Student: A methionine wedged between two prolines marks the site on our target, a DUF1902 domain-containing protein from Promicromonospora.

The target reads: MTTYAVIAYQSEQRWTLHAVGVPGAIARAALLDDAESALRELLSRLTAEDADTIAIDLAPMPGPWGFD

The starting antibody Fv reads: VH: QVQLVQSGAEVKKPGASVKVSCKASGYTFLTYPIHWVRQAPGQGLEWMGYIYPEIDLINYHQNFKDRVTMTRDTSISTAYMELSRLRSDDTAVYYCARSEVMSRSSFELDPWGQGTTVTVSS VL: DIVMSQSPSSLSASVGDRVTITCKSSQSLYYSSYKRNALAWYQQKPGKSPKLLIYWASTRASGVPDRFSGSGSGTDFTLTISSLQPEDFATYYCQQSRSPITFGQGTKLEIK

Modelled complex:
Amino acid sequence: MTTYAVIAYQSEQRWTLHAVGVPGAIARAALLDDAESALRELLSRLTAEDADTIAIDLAPMPGPWGFD
Amino acid sequence: QVQLVQSGAEVKKPGASVKVSCKASGYTFLTYPIHWVRQAPGQGLEWMGYIYPEIDLINYHQNFKDRVTMTRDTSISTAYMELSRLRSDDTAVYYCARSEVMSRSSFELDPWGQGTTVTVSS
Amino acid sequence: DIVMSQSPSSLSASVGDRVTITCKSSQSLYYSSYKRNALAWYQQKPGKSPKLLIYWASTRASGVPDRFSGSGSGTDFTLTISSLQPEDFATYYCQQSRSPITFGQGTKLEIK
């Protein structure tokens, strides 16, 4: 099981999630759950891992500040 | 060893711009935010914003939003801060500093660059 | 912005003394998901950049002597120097990162 540190921030009413250290691992959606699901699918493709073995550790980054 | 080395001191006239560089070594430049913090003579520390180089994610403090531009050049592991429309109260030492993303709550700044003195005089 | 208030603004003490500096935030710095406070302490000597001492309110940074300790939670935080040394002459700043980063106004420590 691989755990990815994932930056999460909201700008212009959309969530952006980025897996730290994985080029191109960026997902955007209006709802956080949708962005996380999209990122998990993307990580599975980029790393050739089974999606069931991917863990996400959300690390909110301010943007604009006030995320929590 | 992890190190941030900044460009040299600058003397500017009001209305000009200044661009300060911050070259990183000893770590993976792309995956750690670089913050800019300034300190006017005899004063405390004032946070200006950060850039996260891997995806060019930038956040400015509202006080600087209309005058500051933060950029990076990933090929030389260097971050830049440009402050425009300078005025005398922009005279300060400008620092870059690194933080972790994995420490969600703690944006602790380590290390700091050596500082760049910018003097704005009429 | 969260306002950070330090006290005292300056103090004088002798080598060997126990020194306490306090920092108060206008809002809670506690993150319930990590059970940690978004507070750091810095030491700055004249003409030098700040040096990280403490993060997460109580975790000592690498290479920092164990005479430095941090405590507190929520809005009230303390930096303690258990036995003051001559090299501890400096200004000390607290910093919050629960919102856009702000620093306390500083505490200048002078050694008698």

How should I read the comparisons?

Tutor: Every structure and every shift in binding is computed, not measured. HC and LC mark the antibody's heavy and light chains, and residues without a chain label belong to the target. Numbering is sequential along each chain.

Student: What happens with HC I55V + LC Y31G?

Tutor: HC I55 rests against H18 and I26, and LC Y31 against D68. The mutant is predicted to bind worse than the start. Its placement is uncertain, but both changes trim side chains that touch the target, which may explain the loss.

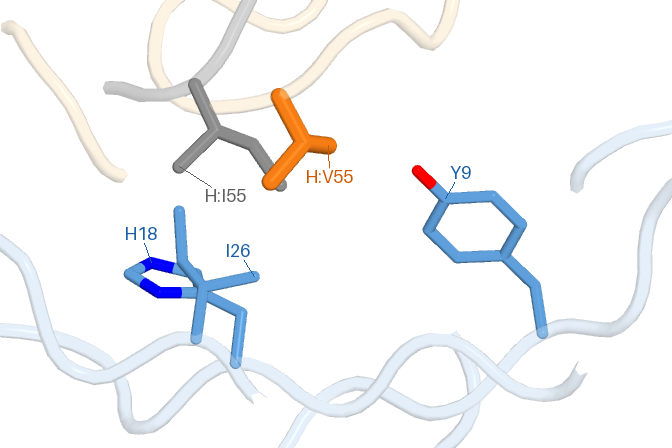
HC I55V near Y9, H18 and I26, with the old side chain gray, the new one orange and target residues blue. Each close-up shows one of several predicted models, with close polar atoms joined by dashes; a bond that most other predictions lack is treated as absent in the text.

Student: And HC R104L + LC Y34W?

Tutor: HC R104 has no lasting contact, while LC Y34 hydrogen-bonds to D57. Predicted affinity decreases, and no reliable structure emerges. Tryptophan lacks tyrosine's hydroxyl, so that bond may suffer.

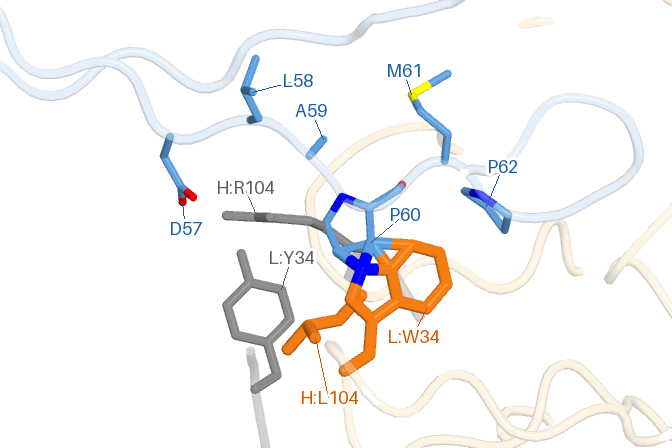
LC Y34W and HC R104L beside the target stretch from D57 to P62.

Student: What about HC R104L + LC S99F?

Tutor: Neither original residue holds steadily to the target. This pair underperforms in silico, so the start remains the running best. With no dependable model of the complex, the contacts leave this unexplained.

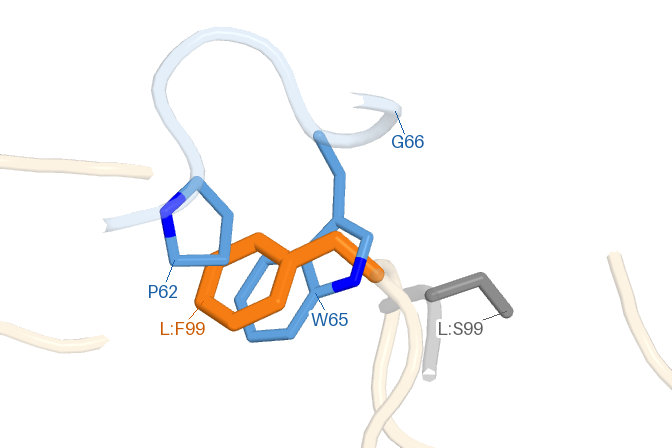
LC S99F, overlaid on the earlier pose, near P62, W65 and G66.

Student: How does HC L57F + LC R98Y fare?

Tutor: HC L57 lies against Y9 and M61, and LC R98 forms a salt bridge with D68. The mutant is predicted to bind worse. Its geometry is unresolved, but tyrosine cannot supply the positive charge that pairs with D68, a plausible cost.

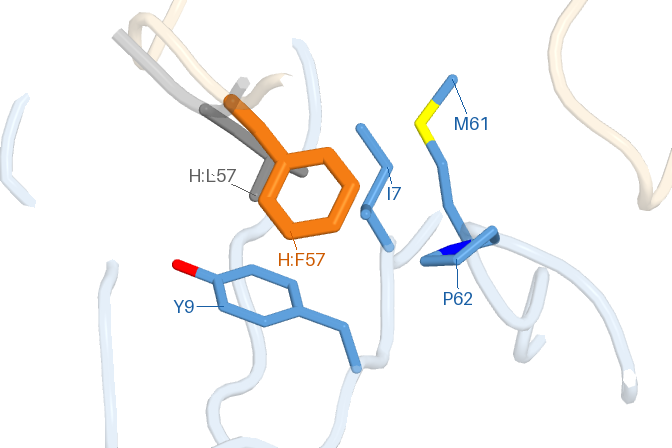
HC L57F among I7, Y9, M61 and P62.

Student: What comes of HC N59H + HC V101I + LC P100G?

Tutor: HC N59 hydrogen-bonds to the P62 backbone, HC V101 touches I7 and M61, and LC P100 has no stable partner. Predicted affinity increases, making this the running best. HC H59 hydrogen-bonds to Y9 and leans on Y9 and G63, HC I101 meets I7 and A59, and LC G100 bonds backbone to backbone with G63. Glycine's flexibility may permit that approach, though no change can be credited alone.

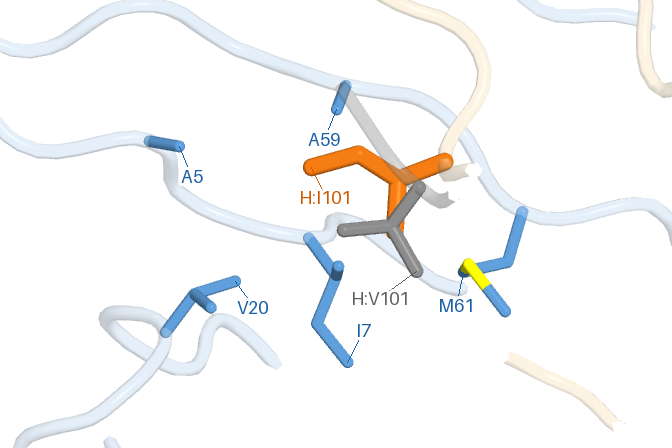
HC V101I with A5, I7, V20, A59 and M61.

Student: From there, what does HC I101Y + LC Y31D + LC S32P do?

Tutor: HC I101 sits against I7 and A59, LC Y31 touches F67 and D68, and LC S32 hydrogen-bonds to D68. Predicted affinity falls steeply, with no trustworthy placement. Tyrosine may crowd the hydrophobic patch, aspartate may repel D68, and proline has neither a hydroxyl nor a backbone NH to offer.

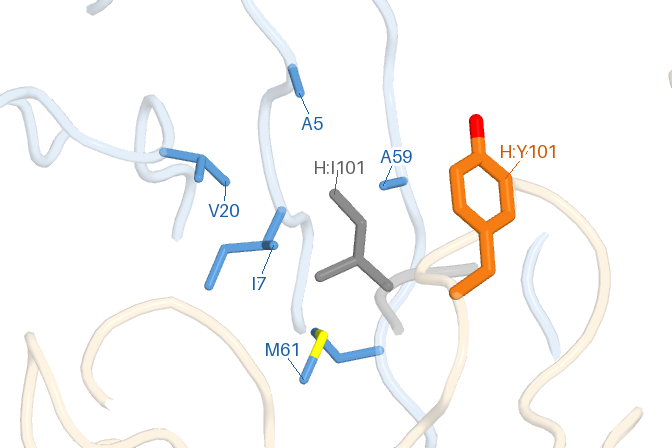
HC I101Y, overlaid on the earlier pose, near I7, V20 and A59.

Student: And HC H59R + HC F107Y + LC S99T?

Tutor: HC H59 engages Y9 and G63, HC F107 covers M61 and P62, and LC S99 skims G63 through G66. The mutant underperforms the running best in silico. HC R59 lies against W65 instead, HC Y107 keeps the same partners, and LC T99 meets G63. Losing the hydrogen bond to Y9, and another between HC Y50 and P62, may contribute.

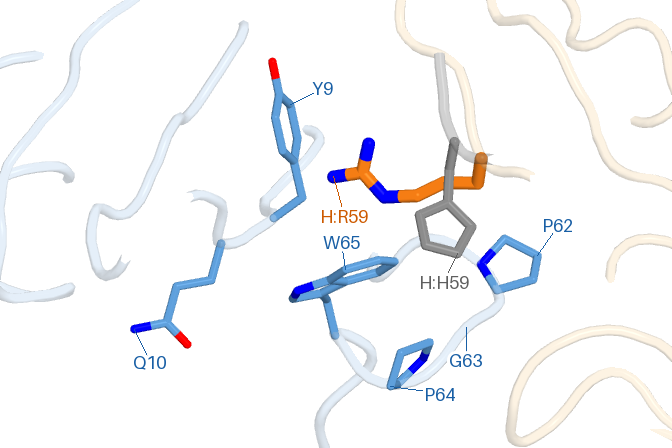
HC H59R near Y9, G63 and W65.

Student: What about HC P33F + HC H59N + HC I101V?

Tutor: HC P33 touches M61, HC H59 contacts Y9 and G63, and HC I101 meets I7 and A59. This mutant is predicted to bind better and becomes the running best. HC F33 spans I7 and M61, HC V101 retains I7 and A59, and HC N59 has no steady partner. Two changes restore starting residues, leaving HC P33F + LC P100G carried forward. The ring's broader hydrophobic coverage may help, although it is not tested alone.

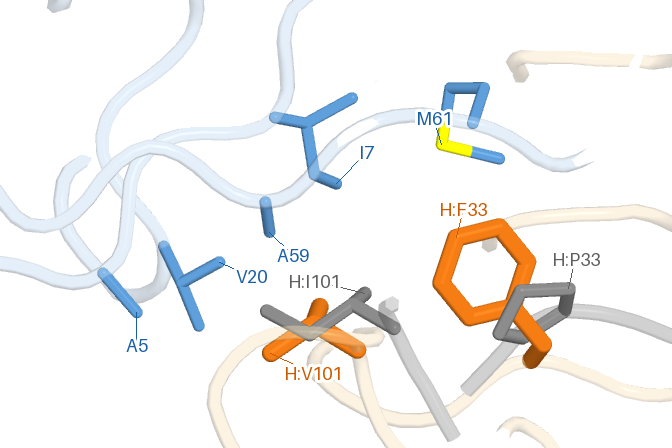
HC I101V and HC P33F around I7, A59 and M61.

Student: How does HC F33I + LC Y34V compare?

Tutor: HC F33 covers I7 and M61, while LC Y34 now hydrogen-bonds to the L58 backbone and rests on P60. The pair is predicted to bind much worse. HC I33 only grazes M61, and LC V34 makes no lasting contact. These shorter, branched side chains probably cannot reach as far as the rings.

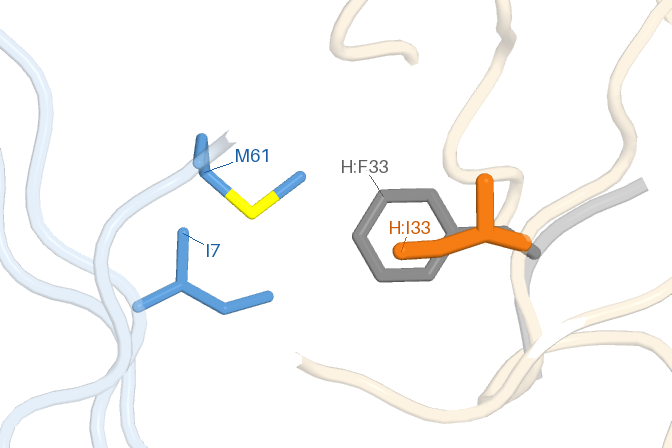
HC F33I beside I7 and M61.

Student: Suppose the changes are HC E54D + LC S33G + LC G100A?

Tutor: HC E54 hydrogen-bonds to H18 and the G21 backbone and touches P23. The LC S33 backbone bonds to D68, and LC G100 brushes P62 and G63. Predicted affinity decreases. HC D54 keeps only the H18 bond, LC G33 loses hold of D68, as does the LC S32 side chain, and LC A100 remains marginal. Aspartate may be too short to bridge H18 and G21, and the looser grip on D68 could also matter.

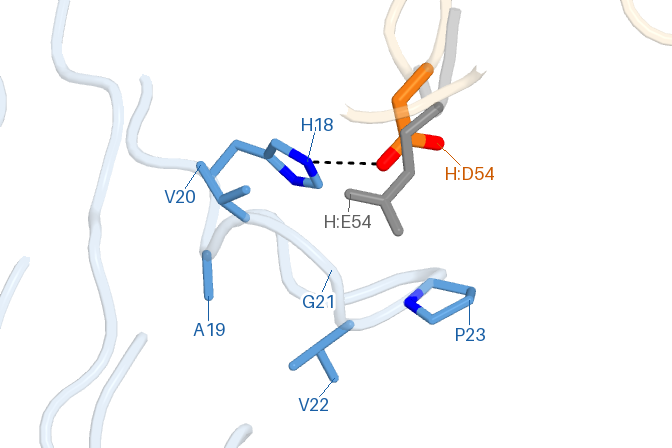
HC E54D along the target segment from H18 to P23.

Student: And HC T31V + HC E54Y?

Tutor: HC T31 touches V20, and HC E54 bridges H18 and G21. In silico, the mutant underperforms by a wide margin. It cannot be placed reliably, but a bulky ring seems ill suited to reproducing the glutamate's hydrogen bonds.

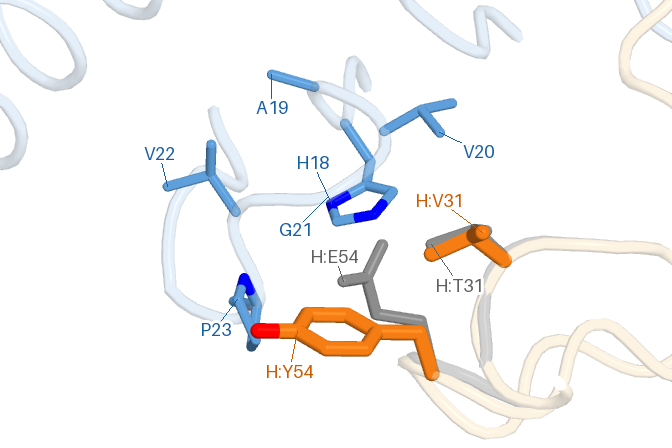
HC E54Y and HC T31V, overlaid on the earlier pose, near H18, V20 and G21.

Student: What follows from HC F33L + HC R104F + LC S97W?

Tutor: HC F33 lies on I7 and M61, HC R104 grazes A5 and V20, and LC S97 just reaches P62. There is a large decrease in predicted affinity, and the arrangement is uncertain. Possibly a useful ring is lost while two others arrive where there is little room.

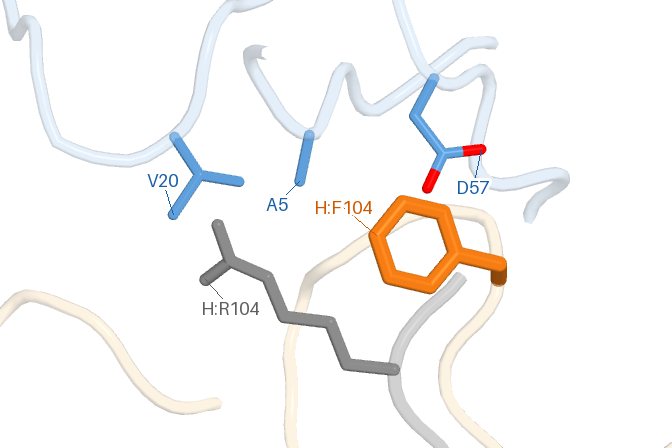
HC R104F, overlaid on the earlier pose, with A5, V20 and D57.

Student: How about HC I55S + HC R104W + LC Y34L?

Tutor: HC I55 contacts H18 and I26, HC R104 skims A5 and V20, and LC Y34 holds L58 and P60. The mutant is predicted to bind far worse, without a credible structure to inspect. Serine offers less hydrophobic surface and leucine's side chain cannot hydrogen-bond to L58, so either could contribute, as could tryptophan's bulk.

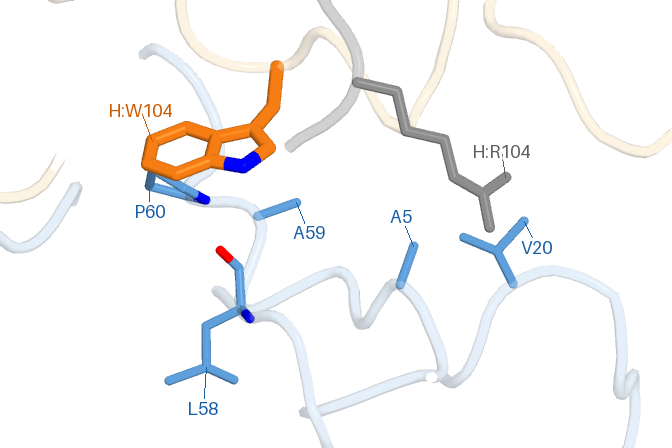
HC R104W, overlaid on the earlier pose, near A5, V20 and L58 through P60.

Student: What does HC M102S + LC S33R do?

Tutor: HC M102 lies along A59, P60 and P62, and LC S33 bonds through its backbone to D68. This pair outperforms the running best in silico, and both changes carry forward. HC S102 only brushes A59 and P60, but neighbouring HC S103 gains a hydrogen bond to D57, and LC R33 settles against F67. The smaller residue may let its loop adjust, while arginine brings reach and positive charge near the target's acidic end.

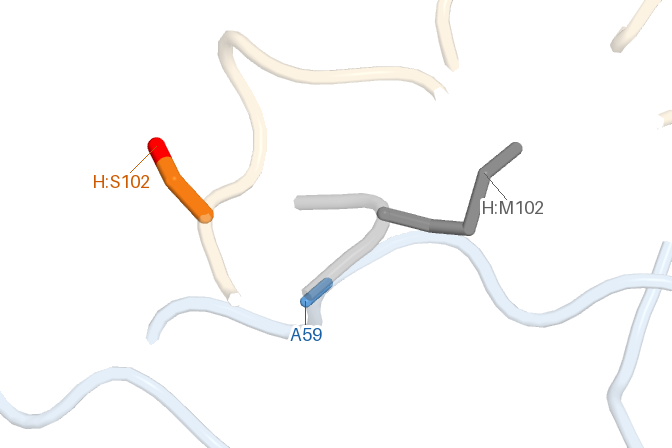
HC M102S beside A59, with the old binder overlaid on the new pose.

Student: And HC S102D + LC Y31E?

Tutor: HC S102 lightly contacts A59 and P60, while LC Y31 here rests on P60 and hydrogen-bonds to the M61 backbone. Predicted affinity drops sharply. HC D102 only grazes A5, A59 and P60, and LC E31 has no stable contact. Carboxylates probably suit this largely nonpolar stretch poorly, especially with D57 and D68 in the site.

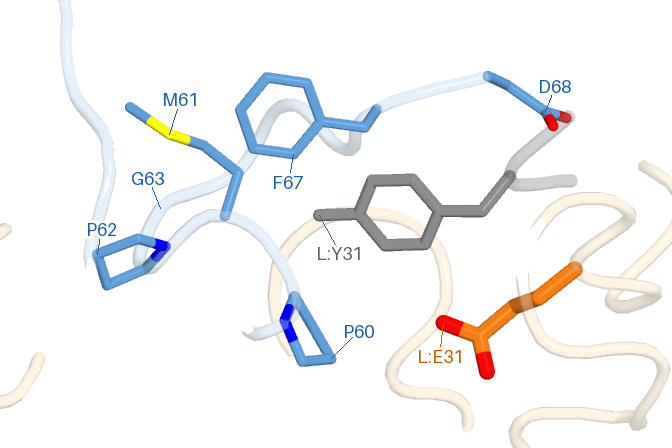
LC Y31E near P60, M61, F67 and D68.

Student: What happens with HC T31Y + HC F107I?

Tutor: HC T31 meets V20, and HC F107 covers M61 and P62. Predicted affinity increases, giving a new running best. HC Y31 spans V20 and G21, HC I107 contacts P60, M61 and P62, and HC F33, HC H35 and HC Y50 all gain contact with P62. Isoleucine may let that loop nestle closer while tyrosine extends the interface, but their effects cannot be separated.

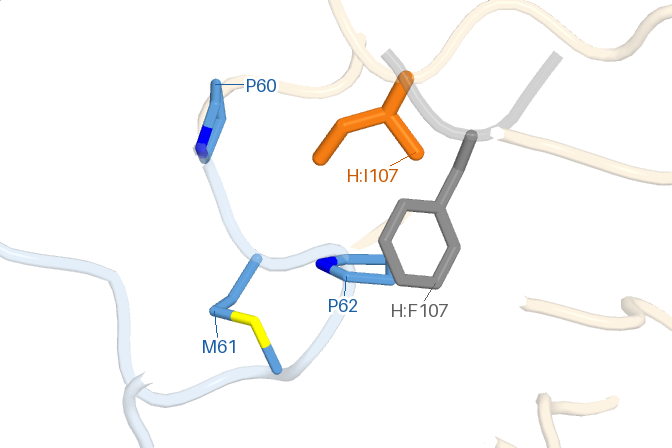
HC F107I with P60, M61 and P62.

Student: How does HC I55Q + HC L57D + LC Y31D fare?

Tutor: HC I55 touches H18, HC L57 touches Y9, and LC Y31 lies against P60 and D68. The mutant is predicted to bind much worse, and its position on the target is unclear. Polar or charged groups replace three packing side chains and are probably costly to bury.

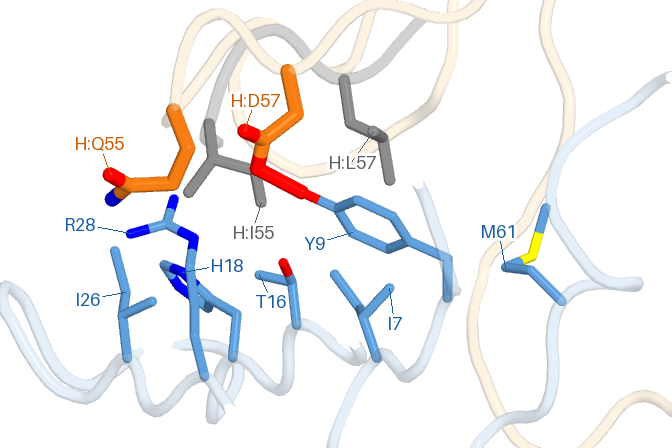
HC I55Q and HC L57D near Y9, H18 and I26.

Student: And LC R33Y + LC R98N + LC I101Y?

Tutor: LC R33 contacts F67 and bonds through its backbone to D68, LC R98 makes the salt bridge with D68, and LC I101 skims P62. This combination underperforms heavily in silico. LC Y33 meets L58 and F67, and LC Y101 meets P62, but LC N98 merely brushes G66. The added ring contacts apparently cannot offset losing the salt bridge and some HC packing on M61 and P62.

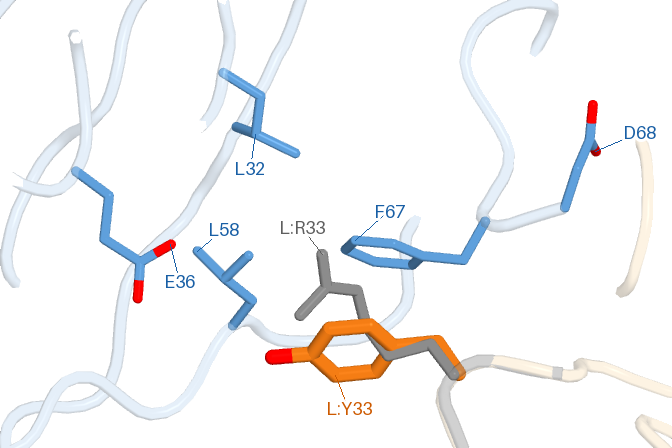
LC R33Y near L58, F67 and D68.

Student: Which design comes out best overall?

Tutor: The one carrying HC T31Y + HC P33F + HC M102S + HC F107I + LC S33R + LC P100G. It is predicted to bind far better than the start, and its interface is modelled with confidence.

Its sequence is: VH: QVQLVQSGAEVKKPGASVKVSCKASGYTFLYYFIHWVRQAPGQGLEWMGYIYPEIDLINYHQNFKDRVTMTRDTSISTAYMELSRLRSDDTAVYYCARSEVSSRSSIELDPWGQGTTVTVSS VL: DIVMSQSPSSLSASVGDRVTITCKSSQSLYYSRYKRNALAWYQQKPGKSPKLLIYWASTRASGVPDRFSGSGSGTDFTLTISSLQPEDFATYYCQQSRSGITFGQGTKLEIK

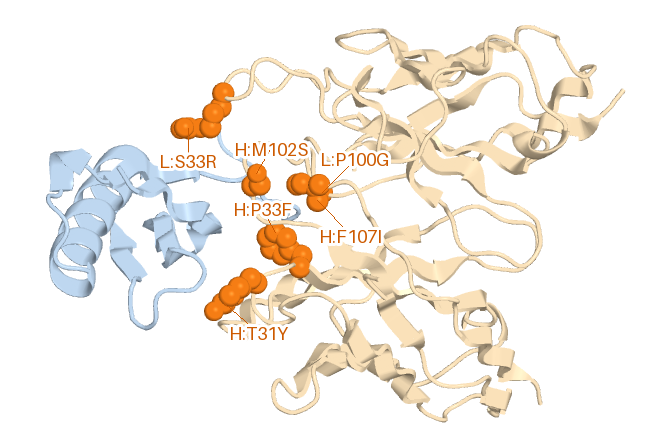
The whole final complex, with the target pale blue, the binder pale orange and side chains that differ from the start as orange spheres.

Student: So what does this target want from a binder?

Tutor: The predictions favor a fitted hydrophobic cradle around P60, M61 and P62, built from HC I107 and rings such as HC F33, HC Y50, LC Y31 and LC Y34. Beside it, they favor a compact aliphatic residue at HC 101 against I7, hydrophobic HC I55 and HC L57 against H18 and Y9, and HC Y31 over V20. Small residues at HC 102 and LC 100 accompany predicted gains.

The favored polar anchors are HC E54 reaching H18 and G21, HC S103 bonding to D57, LC Y34 bonding to L58, and LC S32, LC R33 and positively charged LC R98 gathering around D68.

Because the changes come in groups, advice on any single position is an inference. Still, the predictions argue against acids at LC 31, HC 57 or HC 102, hydrophobic replacements for HC R104, shrinking the rings at HC 33 or LC 34, and giving up the glutamate at HC 54 or the salt bridge to D68.